The binder covered a surface of loops and short strands on a C1q domain-containing protein from Hemibagrus wyckioides, where exposed backbone and polar side chains lay among prolines and aromatic rings.

Target sequence: MKAMEEEITELRRLNSEQATQLEILNASHYRMEDLLTTNKDLRVAFSASLLTSVGPSNVGPFTTTNTLIYKHVFLNIGEAYNPNTGIFTAPLKGAYVFRVFSKMITDTQTHSVTAGLFKNDQHMFSTHAHNSGGFHSSSNGATLPLEKGDAVSVRLYAGSWIFDNGEHHHSSFSGHLLFPL

Starting binder, a 63-residue minibinder: MRKLTDEEKEKAANHVKSQPQYTEDTGKEEVDKAVKMWVKMLERLLNRGNITEDDLKDMIKPL

Here is the predicted structure of the unmutated complex.
């Protein structure tokens, strides 16, 4: 009786310890699954150049400010960039890096050439050239805080034009999630 | 002084109109203004030697 009772007590202790270890392992397993799902959602990046056509060409001019549609997609992880509209939509709240490279044609007179990056309807930064005439390159970028659903686009100002070649990819728009906020 | 021919001007107009930002709702006056601006720029680029005649042929194609 005494020896059997001691064995039963020890078996109950071991069983309780194993139950606790299984709970810890199970919690760790679900935490790992959550981290893996979160990590997959953090893969957000796109890069696109303006034209698909071979040879030098331009977009614009427009008499009103219009969204540029960068049609030649190098990469679109997370599918947050829409190459039919030219709009990047933030899939989650975070800090995002954007870069705009613009090859531009100017004249020596009244026309400056501007393509600006907008968050929704708010201007954030521009690429710009004026005077002297001919071809110029301008680039700019920023890390921006975005809320889920914020729309980012590059808009060509009225009376501006932007140059590209679908083989050379002179003008481009790219962005990626740096980290969630 | 190099000027665009009527055929080249028509191609330039078609290029401008081929852009998705130009829709059925875009007015003719707006299109005509954009075409005039672009023709003047192309003539200026040609006369300064910034683009070649081959470049012009490409730059007036539809997108």
């Amino acid at each position: 009786m005494k020896a059997m009772e001691e064995e039963i007590t020890e078996l109950r202790r071991l069983n309780s310890e194993q139950a606790t270890q299984l709970e810890i392992l199970n919690a760790s397993h679900y935490r790992m699954e959550d981290l893996l799902t979160t990590n997959k959602d953090l893969r957000v990046a796109f890069s696109a150049s303006l034209l698909t056509s071979v040879g030098p060409s331009n977009v614009g001019p427009f008499t009103t400010t219009n969204t540029l549609i960068y049609k030649h997609v190098f990469l679109n992880i997370g599918e947050a960039y829409n190459p039919n509209t030219g709009i990047f939509t933030a899939p989650l709240k975070g800090a995002y890096v954007f870069r705009v490279f613009s090859k531009m044609i100017t004249d020596t007179q009244t026309h400056s050439v501007t393509a600006g990056l907008f968050k929704n309807d708010q201007h954030m930064f521009s690429t710009h050239a004026h005077n002297s005439g001919g071809f110029h390159s301008s680039s700019n970028g920023a890390t921006l805080p975005l809320e889920k659903g914020d729309a980012v686009s590059v808009r060509l100002y009225a009376g501006s034009w932007i140059f590209d070649n679908g083989e050379h990819h002179h003008s481009s728009f790219s962005g990626h999630l740096l980290f969630p906020l | 002084m190099r000027k665009l021919t009527d055929e080249e001007k028509e191609k330039a107009a078609n290029h401008v109109k081929s852009q998705p930002q130009y829709t059925e709702d875009t007015g003719k006056e707006e299109v005509d203004k954009a075409v005039k601006m672009w023709v003047k720029m192309l003539e200026r680029l040609l006369n300064r030697g910034n683009i070649t005649e081959d470049d012009l042929k490409d730059m007036i194609k539809p997108l």

The binder's first helix and the loop after it followed the target from N58 to I69. Its second helix crossed target P61, W161 and I105 to T108, while its third helix and tail reached target P56 and L51. Every structure and every change in binding described here was computed, not measured. Each variant was made by swapping residues in the current lead, the best design up to that point.

## Variant 1: positions 19 and 50

The variant with Q to N at position 19 and N to K at position 50 was predicted to be a much weaker binder than the starting design. Binder Q19 had rested against target V59, G60 and F62, hydrogen bonding to the G60 backbone, while binder N50 touched target G134. The variant could not be placed reliably. A shorter amide may have fallen short of that backbone, but either swap could have been responsible.

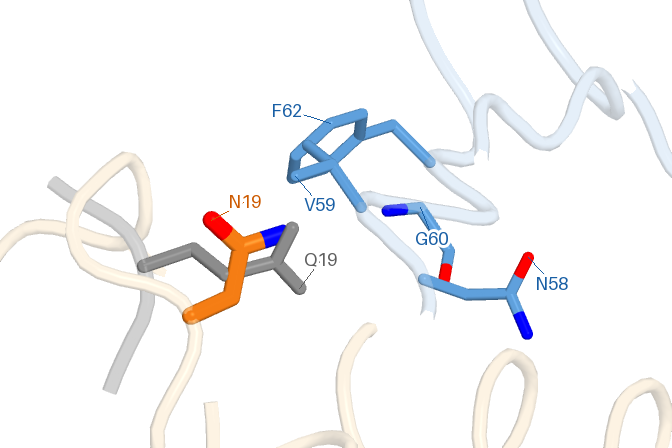
Q to N at position 19, with the old side chain gray, the new one orange, and target N58, V59, G60 and F62 blue. In every panel, a dashed line is a polar contact in that particular model; the text follows the consensus of the predictions, so the two can differ.

## Variant 2: positions 30 and 34

Predicted affinity after E to D at position 30 and A to Q at position 34 stood far below that of the starting design. In the second helix, binder E30 had hydrogen bonded to target T63, and binder A34 had grazed target P61 and T63. No dependable complex emerged, so lost reach at 30 and crowding at 34 remained only possible explanations.

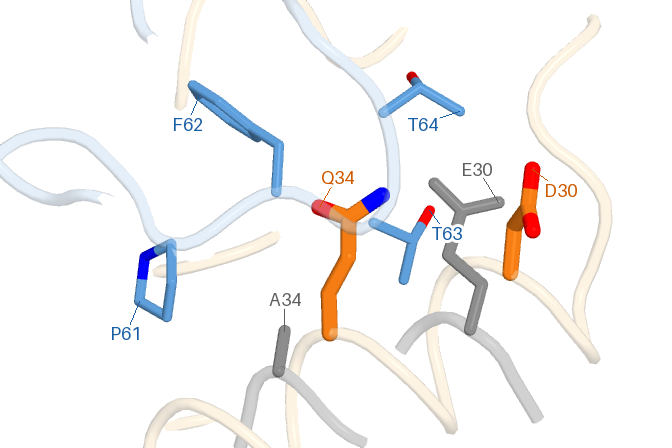
E to D at position 30 and A to Q at position 34, beside target P61 to T64.

## Variant 3: positions 33 and 58

K to R at position 33 and D to F at position 58 left the design a stronger binder in the prediction. Binder residue 33 only brushed target T63, before and after. Binder D58 had touched target P56, whereas F58 spread across target V54, G55 and P56. A ring covering this nonpolar stretch was the likelier source of the gain, though the swaps were not separated. Both were carried forward in the current lead.

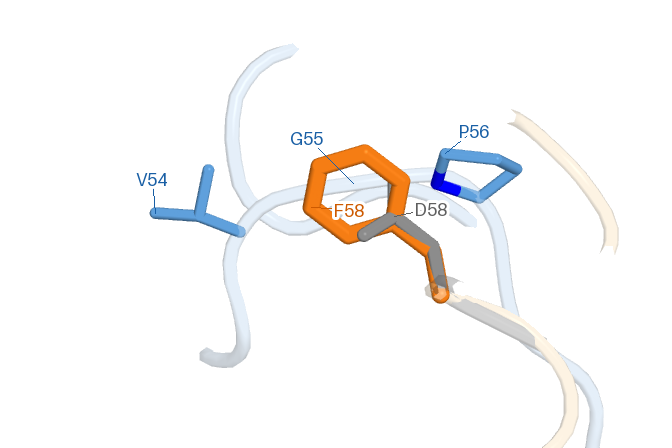
D to F at position 58, beside target V54, G55 and P56.

## Variant 4: positions 21 and 58

For this binder, Q to G at position 21 with F to E at position 58 was predicted to hinder binding severely. Binder Q21 had lain against target F62 and N66 and hydrogen bonded to the T67 backbone. Glycine removed that side chain, while glutamate put a charge where the ring had covered target V54 to P56. Both changes plausibly hurt, but there was no trustworthy arrangement to inspect.

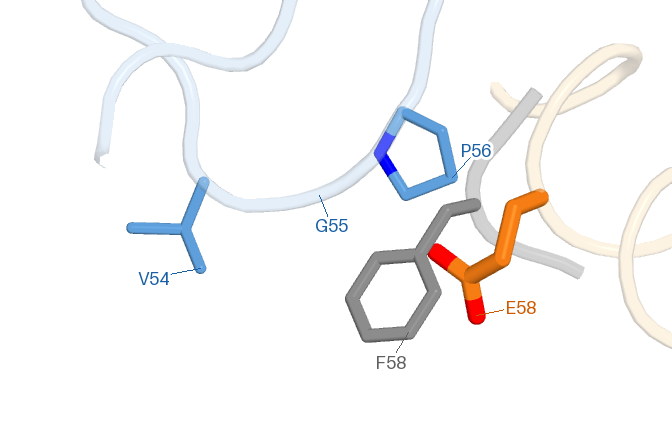
F to E at position 58, with target V54, G55 and P56.

## Variant 5: position 22

The variant with Y to E at position 22 was modelled as a far weaker binder than the current lead. Binder Y22 had leaned on target F62 and hydrogen bonded to the P61 backbone. Glutamate still touched F62 but bonded to target T63, which lost its bond to binder E30. New contacts elsewhere did not compensate, suggesting that an aromatic ring suited this spot better than a carboxylate.

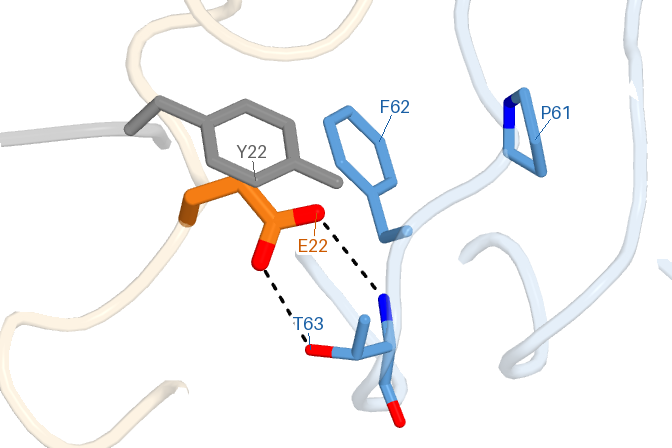
Y to E at position 22, near target P61, F62 and T63.

## Variant 6: positions 41 and 48

Computed affinity after M to I at position 41 and R to E at position 48 stood above that of the current lead. Binder M41 had touched target I105 to D107 and W161; isoleucine settled against target P61 and W161. Binder R48 had only skimmed target T108 and S132, whereas E48 met target D107 and hydrogen bonded to both the backbone and side chain of T108. Compact packing, the new bonds or both may have helped. Both swaps joined the current lead.

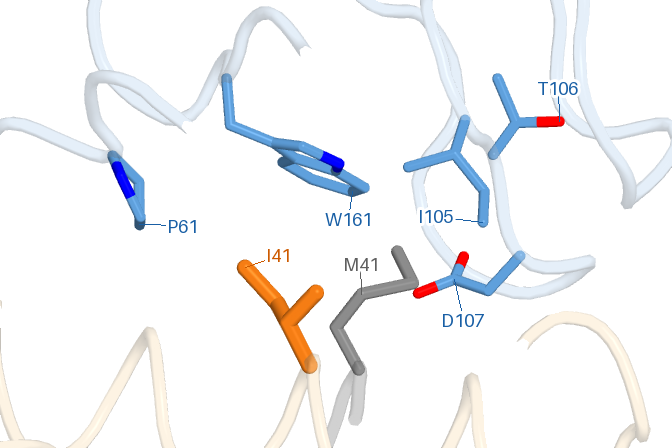
M to I at position 41, among target P61, I105, T106, D107 and W161.

## Variant 7: positions 22 and 34

Y to K at position 22 and A to F at position 34 left a much weaker predicted binder. Binder K22 gave up the tyrosine's packing against target F62, while binder F34 pressed on target P61 to T63 and G159. The binder shifted, separating its P20 from target I69 and its Q21 from target N66 and T67. The bulky ring may have won its contacts by displacing that loop, although losing tyrosine could also explain the result.

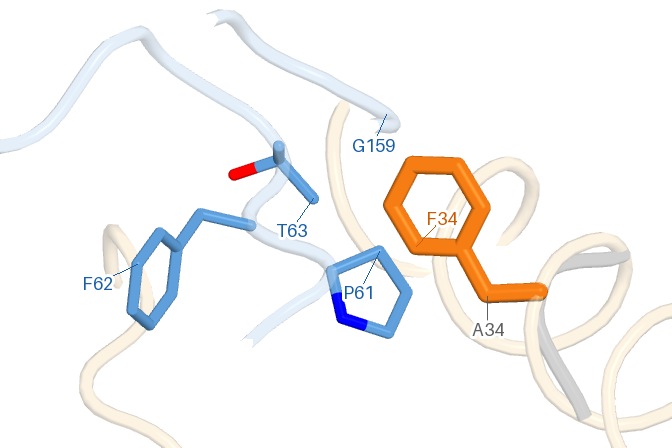
A to F at position 34 near target P61 to T63 and G159, with the old binder laid onto the new pose.

## Variant 8: positions 20 and 37

P to W at position 20 with M to V at position 37 was expected to hinder binding greatly. Binder P20 had sat against target I69 and K71, and binder M37 against target P61. The variant's placement was uncertain. Replacing proline may have loosened the loop, and valine is both shorter than methionine and less comfortable in a helix.

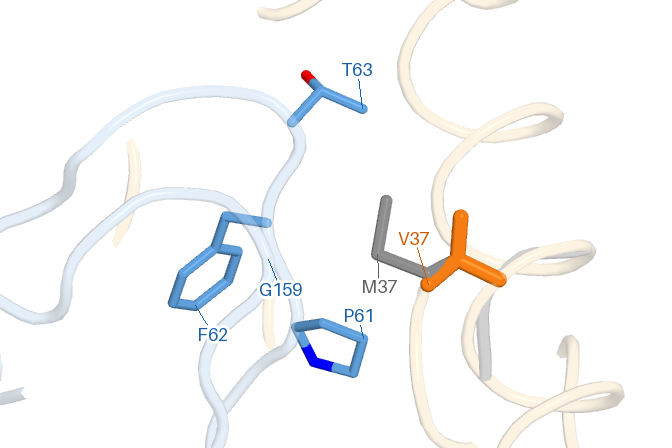
M to V at position 37, overlaid on the earlier design's pose beside target P61 to T63 and G159.

## Variant 9: positions 21 and 63

The variant with Q to R at position 21 and L to Q at position 63 was computed to bind far more weakly than the current lead. The swaps replaced the amide bonded to the backbone of target T67 and the leucine resting on target L51. No convincing complex resulted. Arginine may have fitted poorly, or polar glutamine may have been a poor partner for leucine.

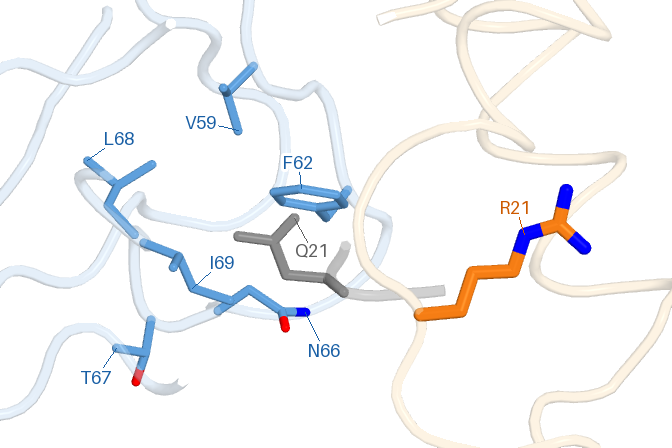
Q to R at position 21, overlaid on the earlier design's pose near target F62 and N66 to I69.

## Variant 10: position 50

Modelled affinity after N to F at position 50 rose above that of the current lead. Binder N50 had touched target I105, G133 and G134 and hydrogen bonded to the backbones of T106 and G134. Phenylalanine gave up those bonds and lay across target D107, T108, G133 and G134. Glycines leave backbone exposed, and covering it with a flat ring was apparently worth more than the bonds. This swap was kept.

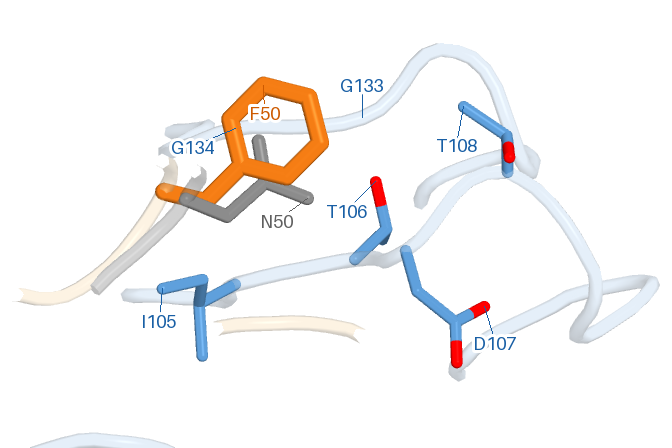
N to F at position 50, with target I105 to T108, G133 and G134.

## Variant 11: positions 41 and 44

I to Y at position 41 and R to K at position 44 left the binder much weaker in the prediction. Binder Y41 touched target H111 and hydrogen bonded to target W161 and the I105 backbone, but lost target P61. Binder K44 kept the salt bridge to target D107 while losing Q109, and binder H15 lost a bond to target N58. The added hydrogen bonds seemingly could not repay the disturbed fit.

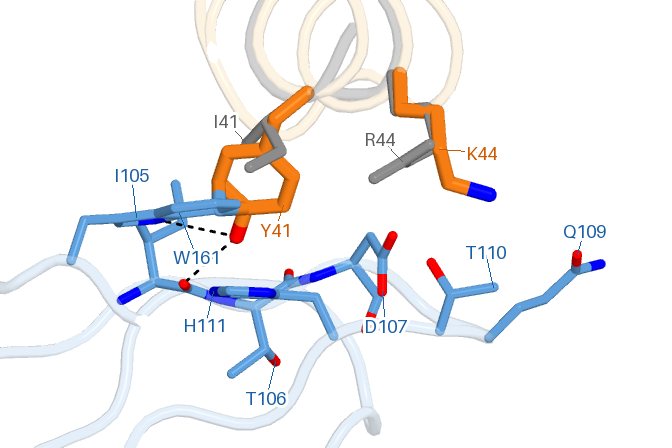
I to Y at position 41 and R to K at position 44, near target I105, D107, Q109, H111 and W161.

## Variant 12: positions 21 and 41

For this binder, Q to G at position 21 with I to M at position 41 sharply hindered predicted binding. Binder G21 lost the bond to target T67 and scarcely reached F62 and N66. The restored methionine kept target W161 but traded P61 for D107. Since earlier leads had tolerated methionine, glycine was the stronger suspect, though it was never tested alone.

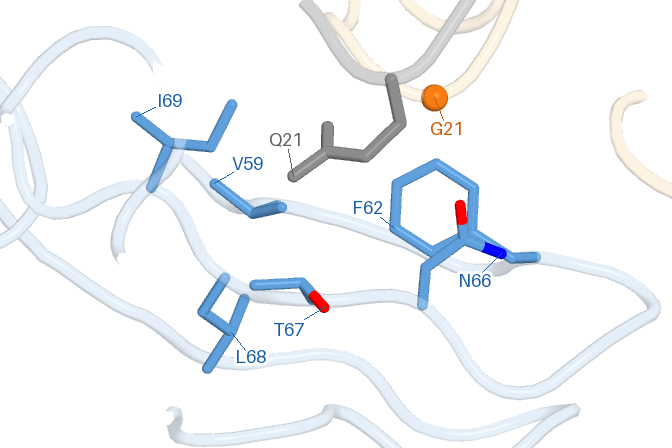
Q to G at position 21, beside target V59, F62 and N66 to I69.

## Variant 13: positions 20 and 63

The variant with P to I at position 20 and L to V at position 63 was a far weaker predicted binder than the current lead. The original residues had met target I69 and K71, and target L51, respectively. Both replacements were hydrophobic, yet no reliable binding mode appeared. Proline's rigidity or leucine's reach may have mattered beyond simple greasiness.

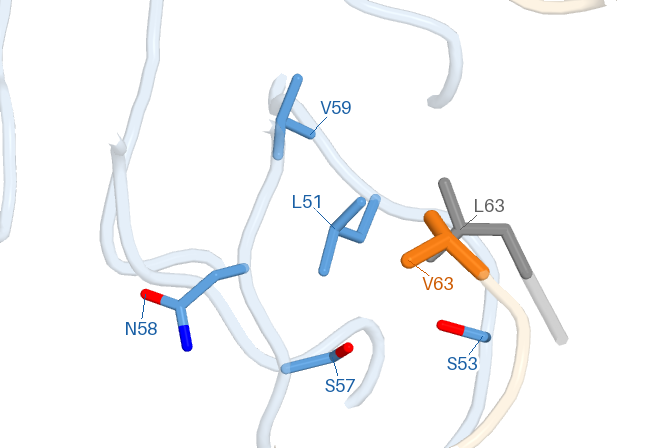
L to V at position 63, near target L51, S53 and S57 to V59.

## Variant 14: positions 21 and 37

Expected affinity after Q to Y at position 21 and M to L at position 37 fell far below that of the current lead. Binder Y21 contacted target V59, F62, L68 and I69, bonding to the backbone of I69 instead of T67. Binder M37 had by now spanned target P61 to T63, but leucine reached only P61. Losing either the T67 bond or methionine's coverage may have outweighed the tyrosine's broader contact.

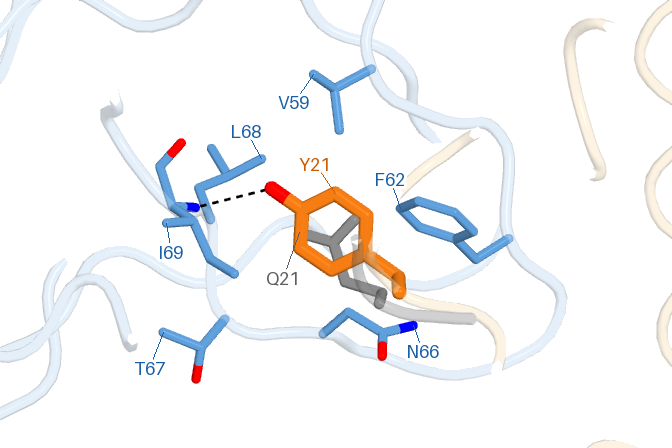
Q to Y at position 21, with target V59, F62 and N66 to I69.

## Variant 15: position 45

L to V at position 45 left a much weaker binder by computation. Binder L45 had nestled against target I105 and D107, and the valine variant found no credible placement. Valine is shorter and branches next to the backbone, so either reach or shape could have been at fault.

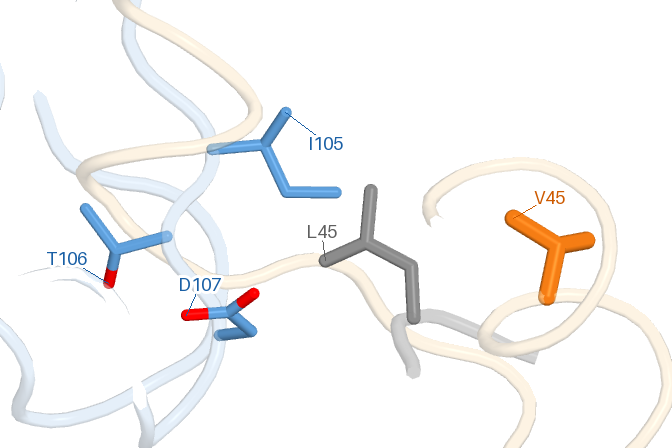
L to V at position 45, overlaid on the earlier design's pose beside target I105, T106 and D107.

## Variant 16: position 45

L to I at position 45 was predicted to hinder binding heavily. Isoleucine matches leucine in size, yet the fit against target I105 and D107 gave way to an uncertain placement, leaving no contacts to explain the loss. Isoleucine shares valine's early branch, which suggested that this helical site depended on leucine's shape.

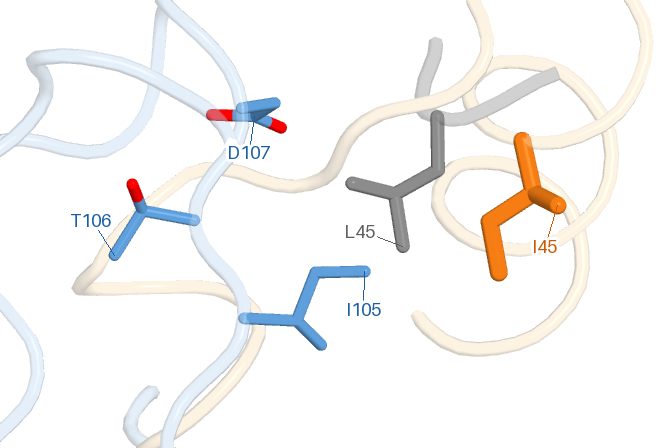
L to I at position 45, laid onto the earlier design's pose near target I105, T106 and D107.

## What the predictions favored

The best design was variant 10, predicted to bind far better than the start and modelled with a confident interface. It carried K to R at position 33, M to I at position 41, R to E at position 48, N to F at position 50 and D to F at position 58.

Final sequence: MRKLTDEEKEKAANHVKSQPQYTEDTGKEEVDRAVKMWVKILERLLNEGFITEDDLKFMIKPL

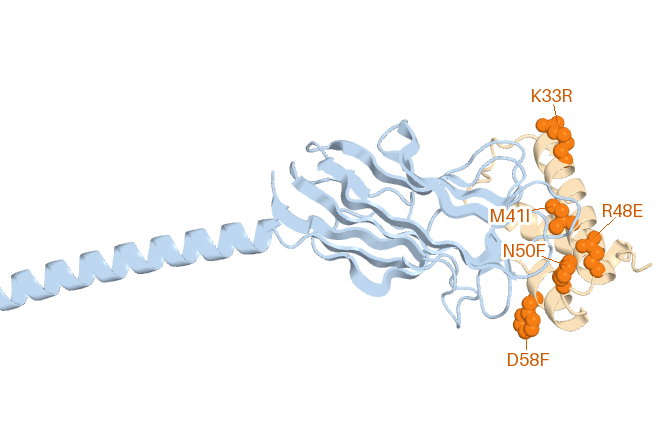
The final complex, with the target pale blue, the binder pale orange and side chains that differ from the start as orange spheres.

The predictions favored a nonpolar center, with binder M37, W38 and I41 around target P61 and W161, and leucine at 45 against target I105. On either side, they favored phenylalanines at binder positions 50 and 58 over the target's glycine-containing loops, although only the gain at 50 was isolated. Polar residues had specific partners: binder H15, Q19 and Q21 bonded to the target backbone at N58, G60 and T67, binder R44 paired with target D107, and binder E48 bonded to target T108.

The clearest things to avoid in the binder were glutamate in place of Y22 and valine or isoleucine at 45. Paired swaps argued more tentatively for keeping P20, Q21 and L63, a small residue at 34 and no tyrosine at 41. Overall, the predictions favored added packing that left the existing fit and the bond to target T67 intact.